Engineer: How does the starting design, an 88-residue minibinder, sit on the pyocin activator protein PrtN from Gammaproteobacteria?

Target: MGAAKKIDDPVDISFLLMLKYKKPVVALEDLLPDYLPHLTLDQANKRANKCSLPFPAFKSDGVKSPFYVNLSDVVLWLQSEQEKAKKDWVAMHG

Starting binder: SKEEIKKIVEELIKEAKEILKEVKELAKKVDPAGAKVLEILGILFQILIDVLEGFDLNDPNAEYYARRLKRIHRRFRRQFEELKALAQ

This is the structural model for those sequences.
């Protein structure tokens, strides 16, 4: 009955990502190598238009704007994926 | 001191790269759910390595950042050890 064990502290993940990207809103293109390495920018843009990326993306300045992502949404996604996967793995081995 | 901070960062890079290699190797040996957990941890270790390799020793907050990155490294390492134990 100890405290809930989180895979990662969201404050630590936020700190790490801010040091890497240095801004709270990041172009979708800049996230691809780290999180979606199998997607080209065109494929990522198509998914953003269909709302089928693992995190929300938006255009800040009209139709020709590139897509942007709030870094906090990347943090939430990483934490959620870790918790889901660990829960599934523990259930299989528990 | 700046030289002490540099040694901390260099040590963290070396250790994080060794652990990332182990994470990737273990991910090949476990079921898909375990592989997914380890894949995400690998992403986090890679980001940590990228941050450490770009570390600015001249930043006025360099000592604070180095100590916090060391703490983050320790937490990621503990998570890996827990996952290794689960994988048996």
């Amino acid at each position: 009955m100890g405290a809930a064990k989180k895979i990662d502290d969201p404050v630590d993940i936020s700190f790490l990502l801010m040091l890497k990207y240095k801004k709270p809103v990041v172009a979708l293109e800049d996230l691809l190598p780290d999180y979606l390495p199998h997607l080209t920018l065109d494929q990522a843009n198509k998914r953003a238009n269909k709302c089928s990326l693992p995190f929300p993306a938006f255009k800040s300045d009209g139709v020709k704007s590139p897509f942007y992502v709030n870094l906090s949404d990347v943090v939430l996604w990483l934490q959620s994926e870790q918790e889901k996967a660990k829960k599934d793995w523990v259930a299989m081995h528990g | 001191s700046k030289e002490e901070i540099k040694k901390i960062v260099e040590e963290l890079i070396k250790e994080a790269k060794e652990i990332l290699k182990e994470v990737k190797e273990l991910a090949k040996k476990v079921d898909p759910a375990g592989a997914k957990v380890l894949e995400i941890l690998g992403i986090l270790f890679q980001i940590l390595i990228d941050v450490l390799e770009g570390f600015d020793l001249n930043d006025p907050n360099a000592e604070y950042y180095a100590r916090r990155l060391k703490r983050i490294h320790r937490r990621f390492r503990r998570q890996f050890e827990e996952l290794k134990a689960l994988a048996q």

Analyst: Its helices 2 and 3 lie against target helices. Binder I47, L48, V51, L69, I72 and F76 cover the hydrophobic patch around target F15, L16 and L19, while V30, A33, V37, L83, L86 and A87 surround target W89. Binder D50, R75 and E82 form salt bridges. All structures and outcomes here are computed predictions, not measurements.

Engineer: Predict the consequence of V51W for target engagement.

Analyst: Probably much weaker engagement. In helix 2, V51 nestles against target L16, L19 and K20. Tryptophan keeps only L19, and binder L48 loses L16. Despite new contacts elsewhere, the ring seems too bulky here.

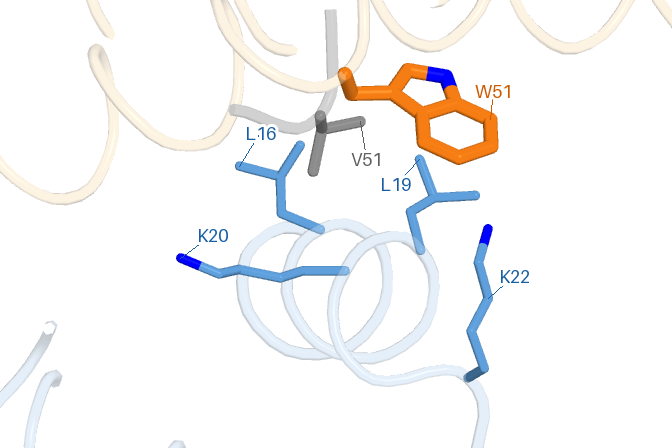
V51W near target L16, L19 and K20, with the old side chain gray, the new one orange and target residues blue. The close-ups each come from a single predicted structure, whose polar contacts are dashed; the text follows the consensus of the predictions, so the two can differ.

Engineer: Do V30A, D50P and I72Q together cost us anything in binding?

Analyst: Yes, a large predicted loss, with no reliable bound arrangement. In the parent, the best design so far, loop residue V30 touches target W89, D50 pairs with K20, and I72 meets D12 and F15. Proline may disrupt helix 2, and the other substitutions reduce hydrophobic surface, but their effects are inseparable.

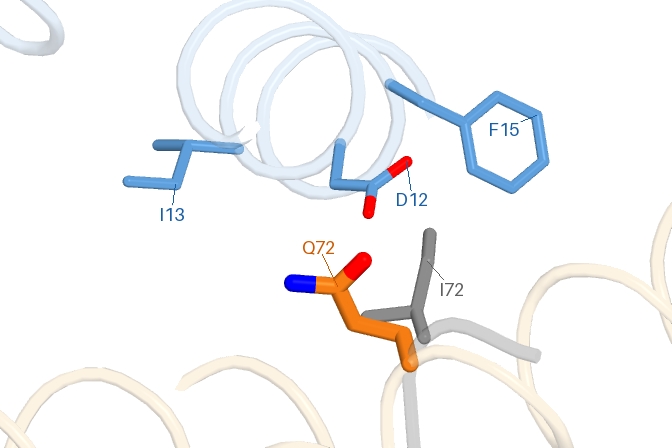
I72Q near target D12, I13 and F15.

Engineer: How would I47W change engagement?

Analyst: It is predicted to weaken it. In helix 2, I47 contacts target L16, L17, K20 and Y35. Tryptophan adds I13, L78 and a hydrogen bond to Y35, but leaves L16. Binder L48 and L69 also lose hydrophobic contacts, suggesting the ring unsettles its neighbours.

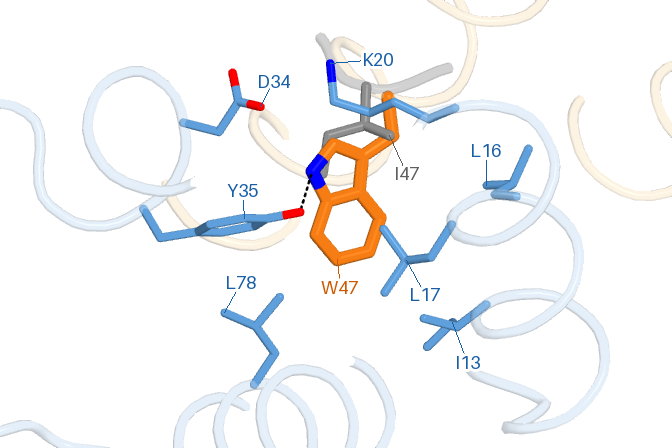
I47W among target I13, L16, L17, K20, Y35 and L78.

Engineer: Determine whether binding rises after R71K.

Analyst: No, predicted binding stays about flat. R71, in helix 3, only grazes target D12, and lysine finds no lasting partner, so little seems at stake.

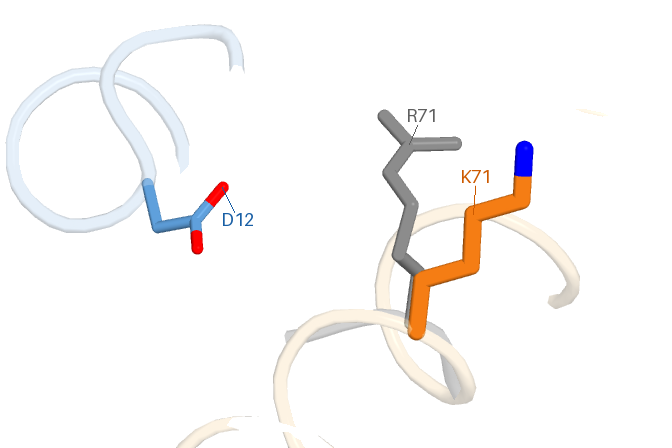
R71K beside target D12.

Engineer: Is combining G34E, R75Q and Q79N likely to strengthen binding?

Analyst: No, it probably weakens it. Unlike glycine, E34 packs against target W89 and hydrogen-bonds to H93, but binder V30 and A33 lose W89. In helix 3, Q75 gives up the salt bridges to target D9 and D12, and the shorter N79 loses I7. Any of these could contribute.

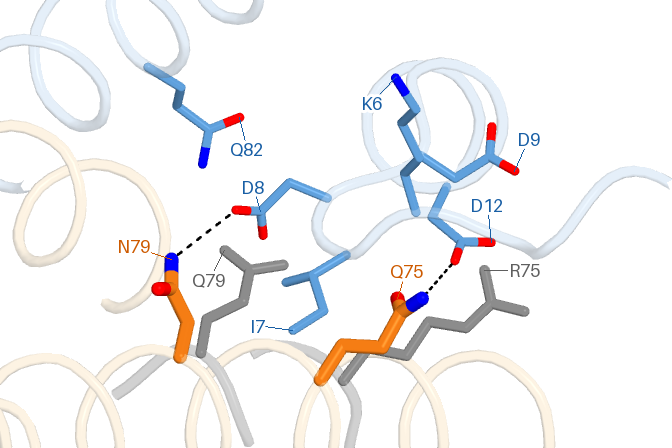
R75Q and Q79N near target I7, D9 and D12.

Engineer: What do you predict for D31P?

Analyst: Probably no real change in engagement. Loop residue D31 hydrogen-bonds to target W89, which proline merely brushes. That bond appears dispensable, and loops often accommodate proline.

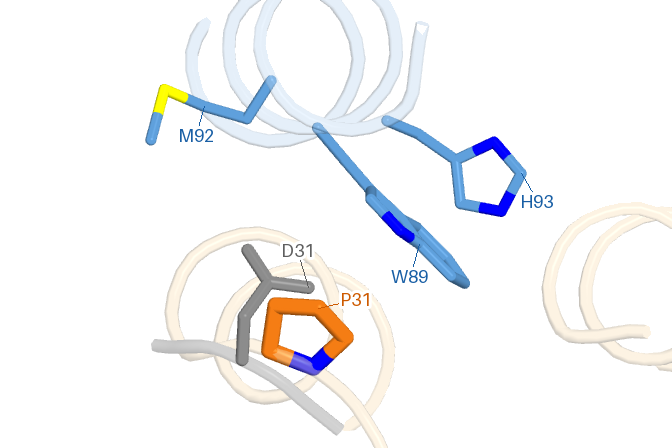
D31P near target W89, M92 and H93.

Engineer: Do I43A, L48I and E82F cost us anything?

Analyst: Yes, predicted binding drops. Shrinking I43 in helix 2 removes packing against target Y35. I48 retains target L16, although binder V51 loses it. In helix 3, F82 forfeits the salt bridge to target K86 without finding another partner. Thinner packing is a plausible cause, though no substitution is isolated.

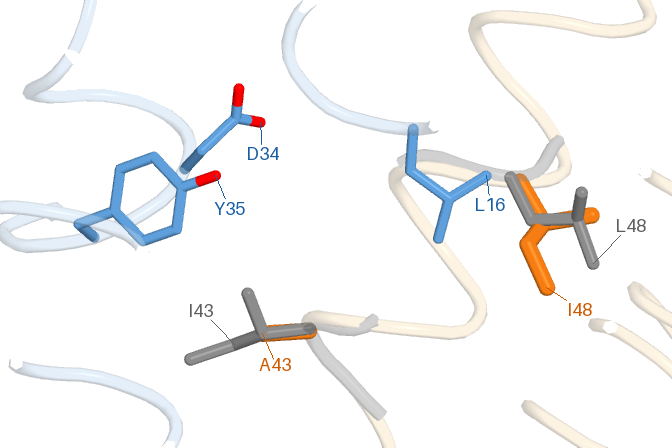
I43A and L48I near target L16, D34 and Y35.

Engineer: How would I72L change engagement?

Analyst: It leaves predicted engagement about unchanged. This helix 3 position keeps target D12 and trades F15 for L16, apparently an even exchange of hydrophobic partners.

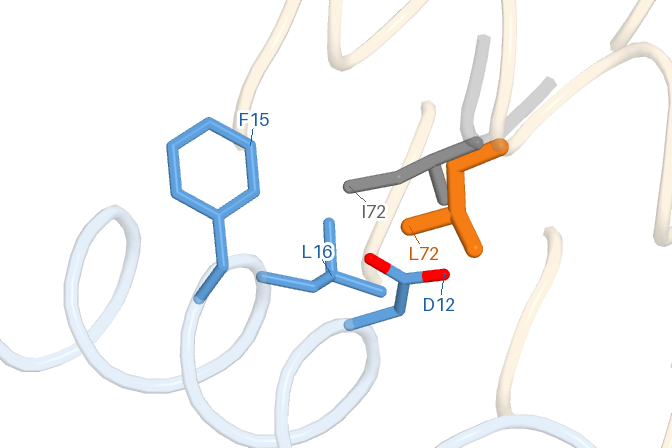
I72L beside target D12, F15 and L16.

Engineer: Determine whether binding rises after R75K.

Analyst: No, it is expected to stay level. Lysine preserves the positive charge and the salt bridges to target D9 and D12. Binder L86 slips off target V90 at no evident cost.

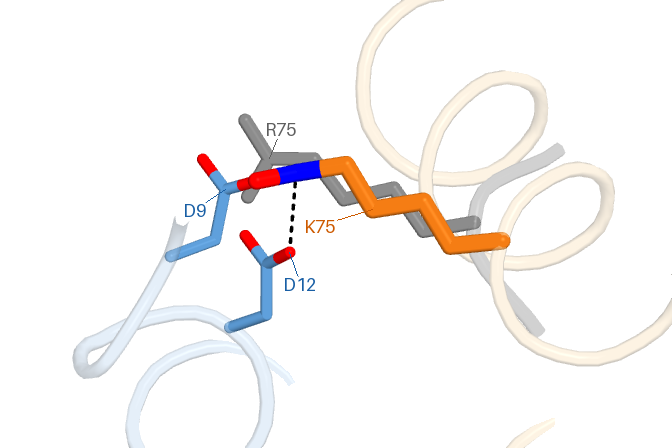
R75K beside target D9 and D12.

Engineer: Is I47P likely to strengthen binding?

Analyst: No, it probably weakens it. Proline keeps target L16 and L17 but loses K20 and Y35. It also lacks the backbone NH that helical hydrogen bonding needs, so it may distort helix 2.

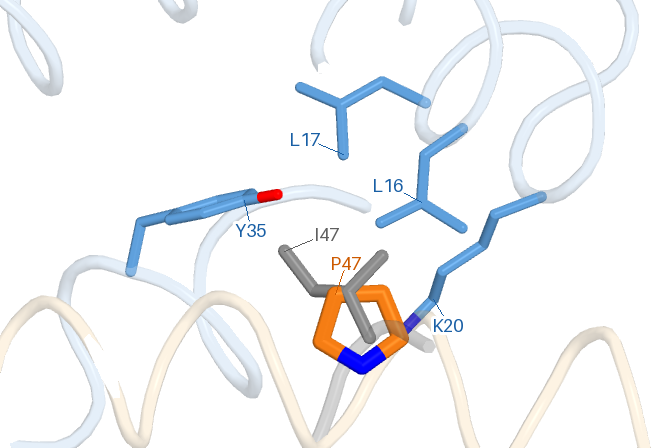
I47P near target L16, L17, K20 and Y35.

Engineer: Predict the consequence of A33P, L41Q and L83Y together.

Analyst: Probably stronger engagement, and this variant becomes the parent. P33 sits at the start of helix 2, where proline fits readily, and adds target M92 to alanine's D88 and W89. L41 hardly reached target Q82, whereas Q41 hydrogen-bonds to it, as does the backbone of binder V37. In helix 3, Y83 keeps target W89 and adds K86, although binder E82 loses its salt bridge there. The gain belongs to the set.

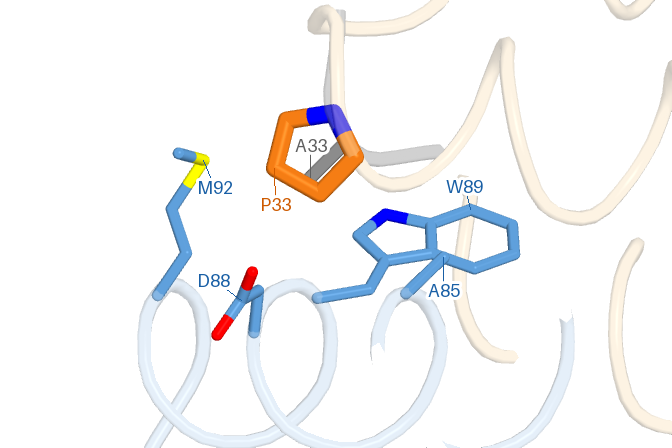
A33P near target A85, D88, W89 and M92.

Engineer: Does R75L cost us anything?

Analyst: No, predicted binding holds. Leucine loses the salt bridges to target D9 and D12, and binder I72 loses a contact with L16 that the new parent has. Those charge pairs may contribute little, as is common when water competes for them.

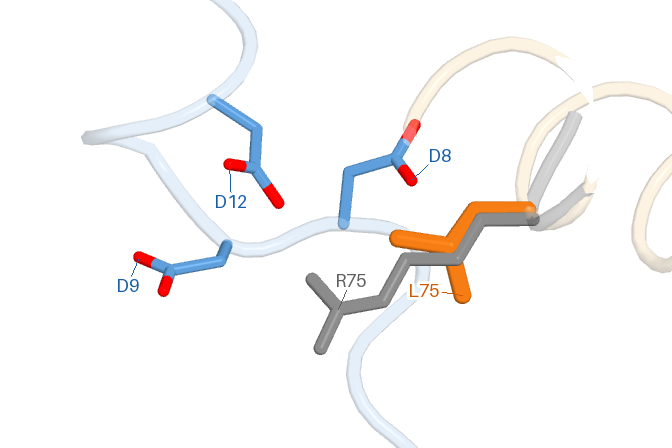
R75L near target D8, D9 and D12.

Engineer: How would R75Y change engagement?

Analyst: Predicted engagement stays much the same. Tyrosine also drops the salt bridges and only skims target I7. Binder E82 regains target K86, while L69 loses F15. Position 75 looks permissive.

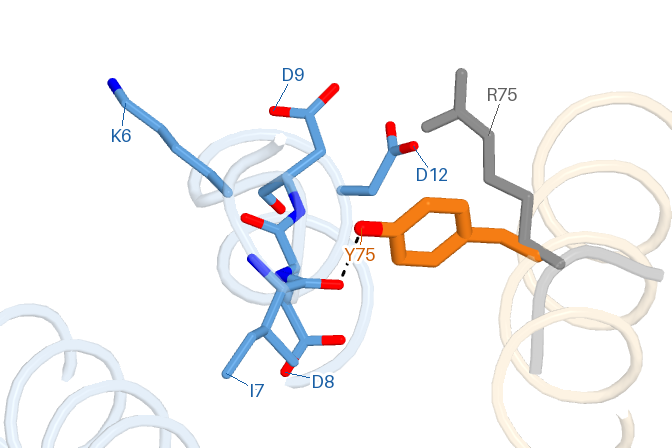
R75Y near target I7, D9 and D12.

Engineer: Determine whether binding rises after G34F, K36E and A87T.

Analyst: No, it falls in the prediction. F34 packs against target W89, which glycine scarcely touched, but binder V30 and T87 lose that ring. K36 rested on target A85, whereas E36 puts negative charge near D88. The backbone bond from V37 to target Q82 also disappears. Crowding and repulsion are both plausible.

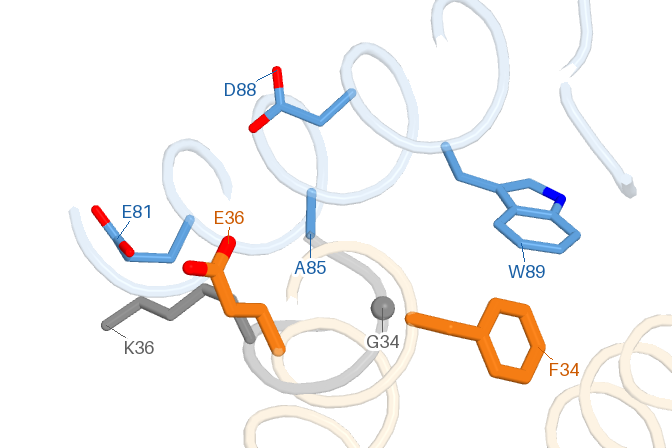
K36E and G34F near target A85, D88 and W89.

Engineer: Is combining Q41R, L44K and V51F likely to strengthen binding?

Analyst: No, it probably weakens it. R41 exchanges the hydrogen bond to target Q82 for a salt bridge with D9. K44 keeps leucine's contact with I13 and adds bonds to D9 and Q82. But F51, like tryptophan earlier, retains only L19, and V37 loses its backbone bond. The new charge pairs apparently fail to compensate.

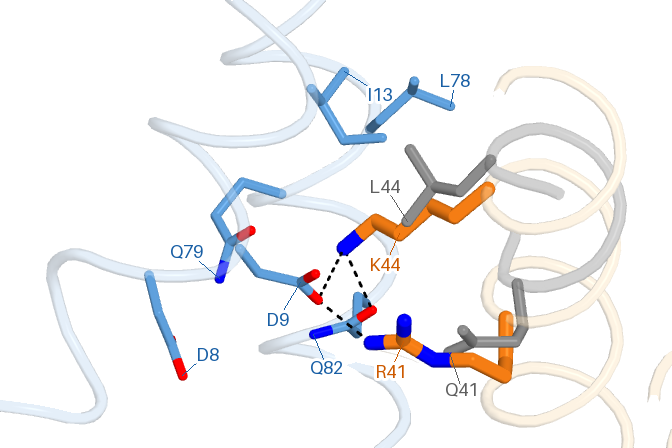
L44K and Q41R near target D9, I13 and Q82.

Engineer: What do you predict for I47L?

Analyst: Probably stronger engagement, making this the new parent. In the previous parent, I47 touches target L16, L17 and Y35. Leucine keeps L16 and L17 and trades Y35 for K20. Branching farther from the backbone may suit both the helix and this pocket, though the contacts alone don't explain the gain.

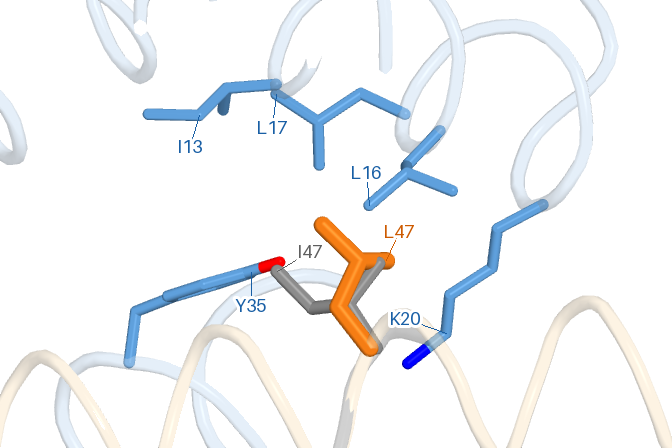
I47L among target L16, L17, K20 and Y35.

Engineer: Do Q41L, L47I and Y83L cost us anything?

Analyst: Yes, predicted binding falls sharply. These reversions leave P33 as the only change from the start. Hydrogen bonds from positions 41 and 37 to target Q82 vanish, and L83 loses K86. I47 regains Y35, while binder I43 loses target L78. The reverted residues evidently matter as a group, and P33 alone seems insufficient.

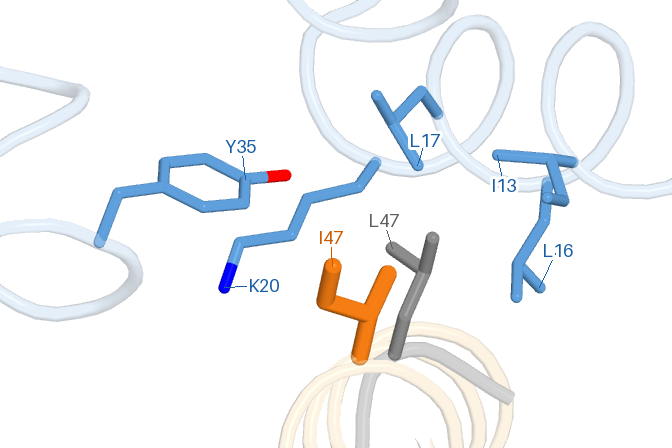
L47I among target L16, L17, K20 and Y35.

Engineer: How would V37A change engagement?

Analyst: It leaves predicted engagement roughly unchanged. Alanine keeps target A85 and W89 but loses K86 and the backbone bond to Q82. Binder L38 now reaches W89 and Q79 hydrogen-bonds to K86, perhaps compensating. The parent keeps valine.

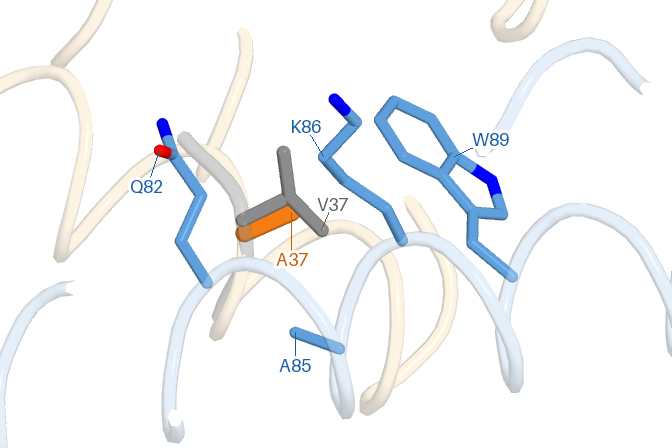
V37A near target Q82, A85, K86 and W89.

Engineer: Which design comes out best overall?

Analyst: The one carrying A33P, L41Q, I47L and L83Y. It has a confidently modelled interface and far better predicted binding than the start.

Final binder: SKEEIKKIVEELIKEAKEILKEVKELAKKVDPPGAKVLEIQGILFQLLIDVLEGFDLNDPNAEYYARRLKRIHRRFRRQFEEYKALAQ

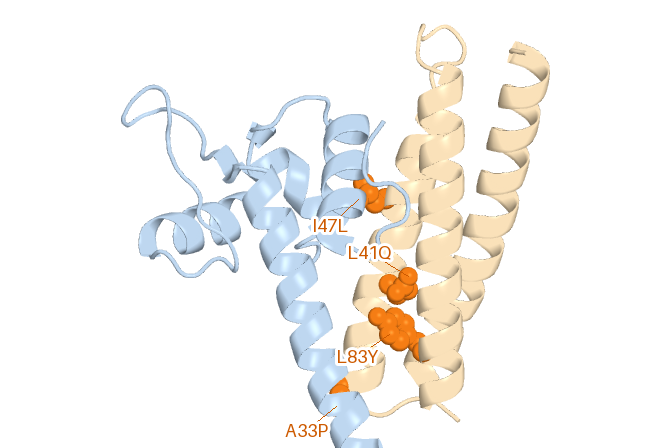
The final complex, with the target pale blue, the binder pale orange and side chains differing from the start as orange spheres.

Engineer: What does this target want from a binder?

Analyst: The predictions favor medium-sized aliphatic side chains around target L16, L17 and L19, especially leucine at binder 47 and valine at 51, supported by I43, L48 and isoleucine or leucine at 72. Toward target Q82, K86 and W89, they favor binder P33, Q41 and Y83 as a set, combining ring packing with a hydrogen-bonding amide. Binder positions 31, 37, 71 and 75 tolerate the single substitutions tried, and salt bridges to target D9 and D12 appear optional.

They disfavor tryptophan at binder 47 or 51 and proline in the middle of helix 2. Phenylalanine at 51, larger residues at 34 and negative charge at 36 also look risky, though they appear only alongside other substitutions.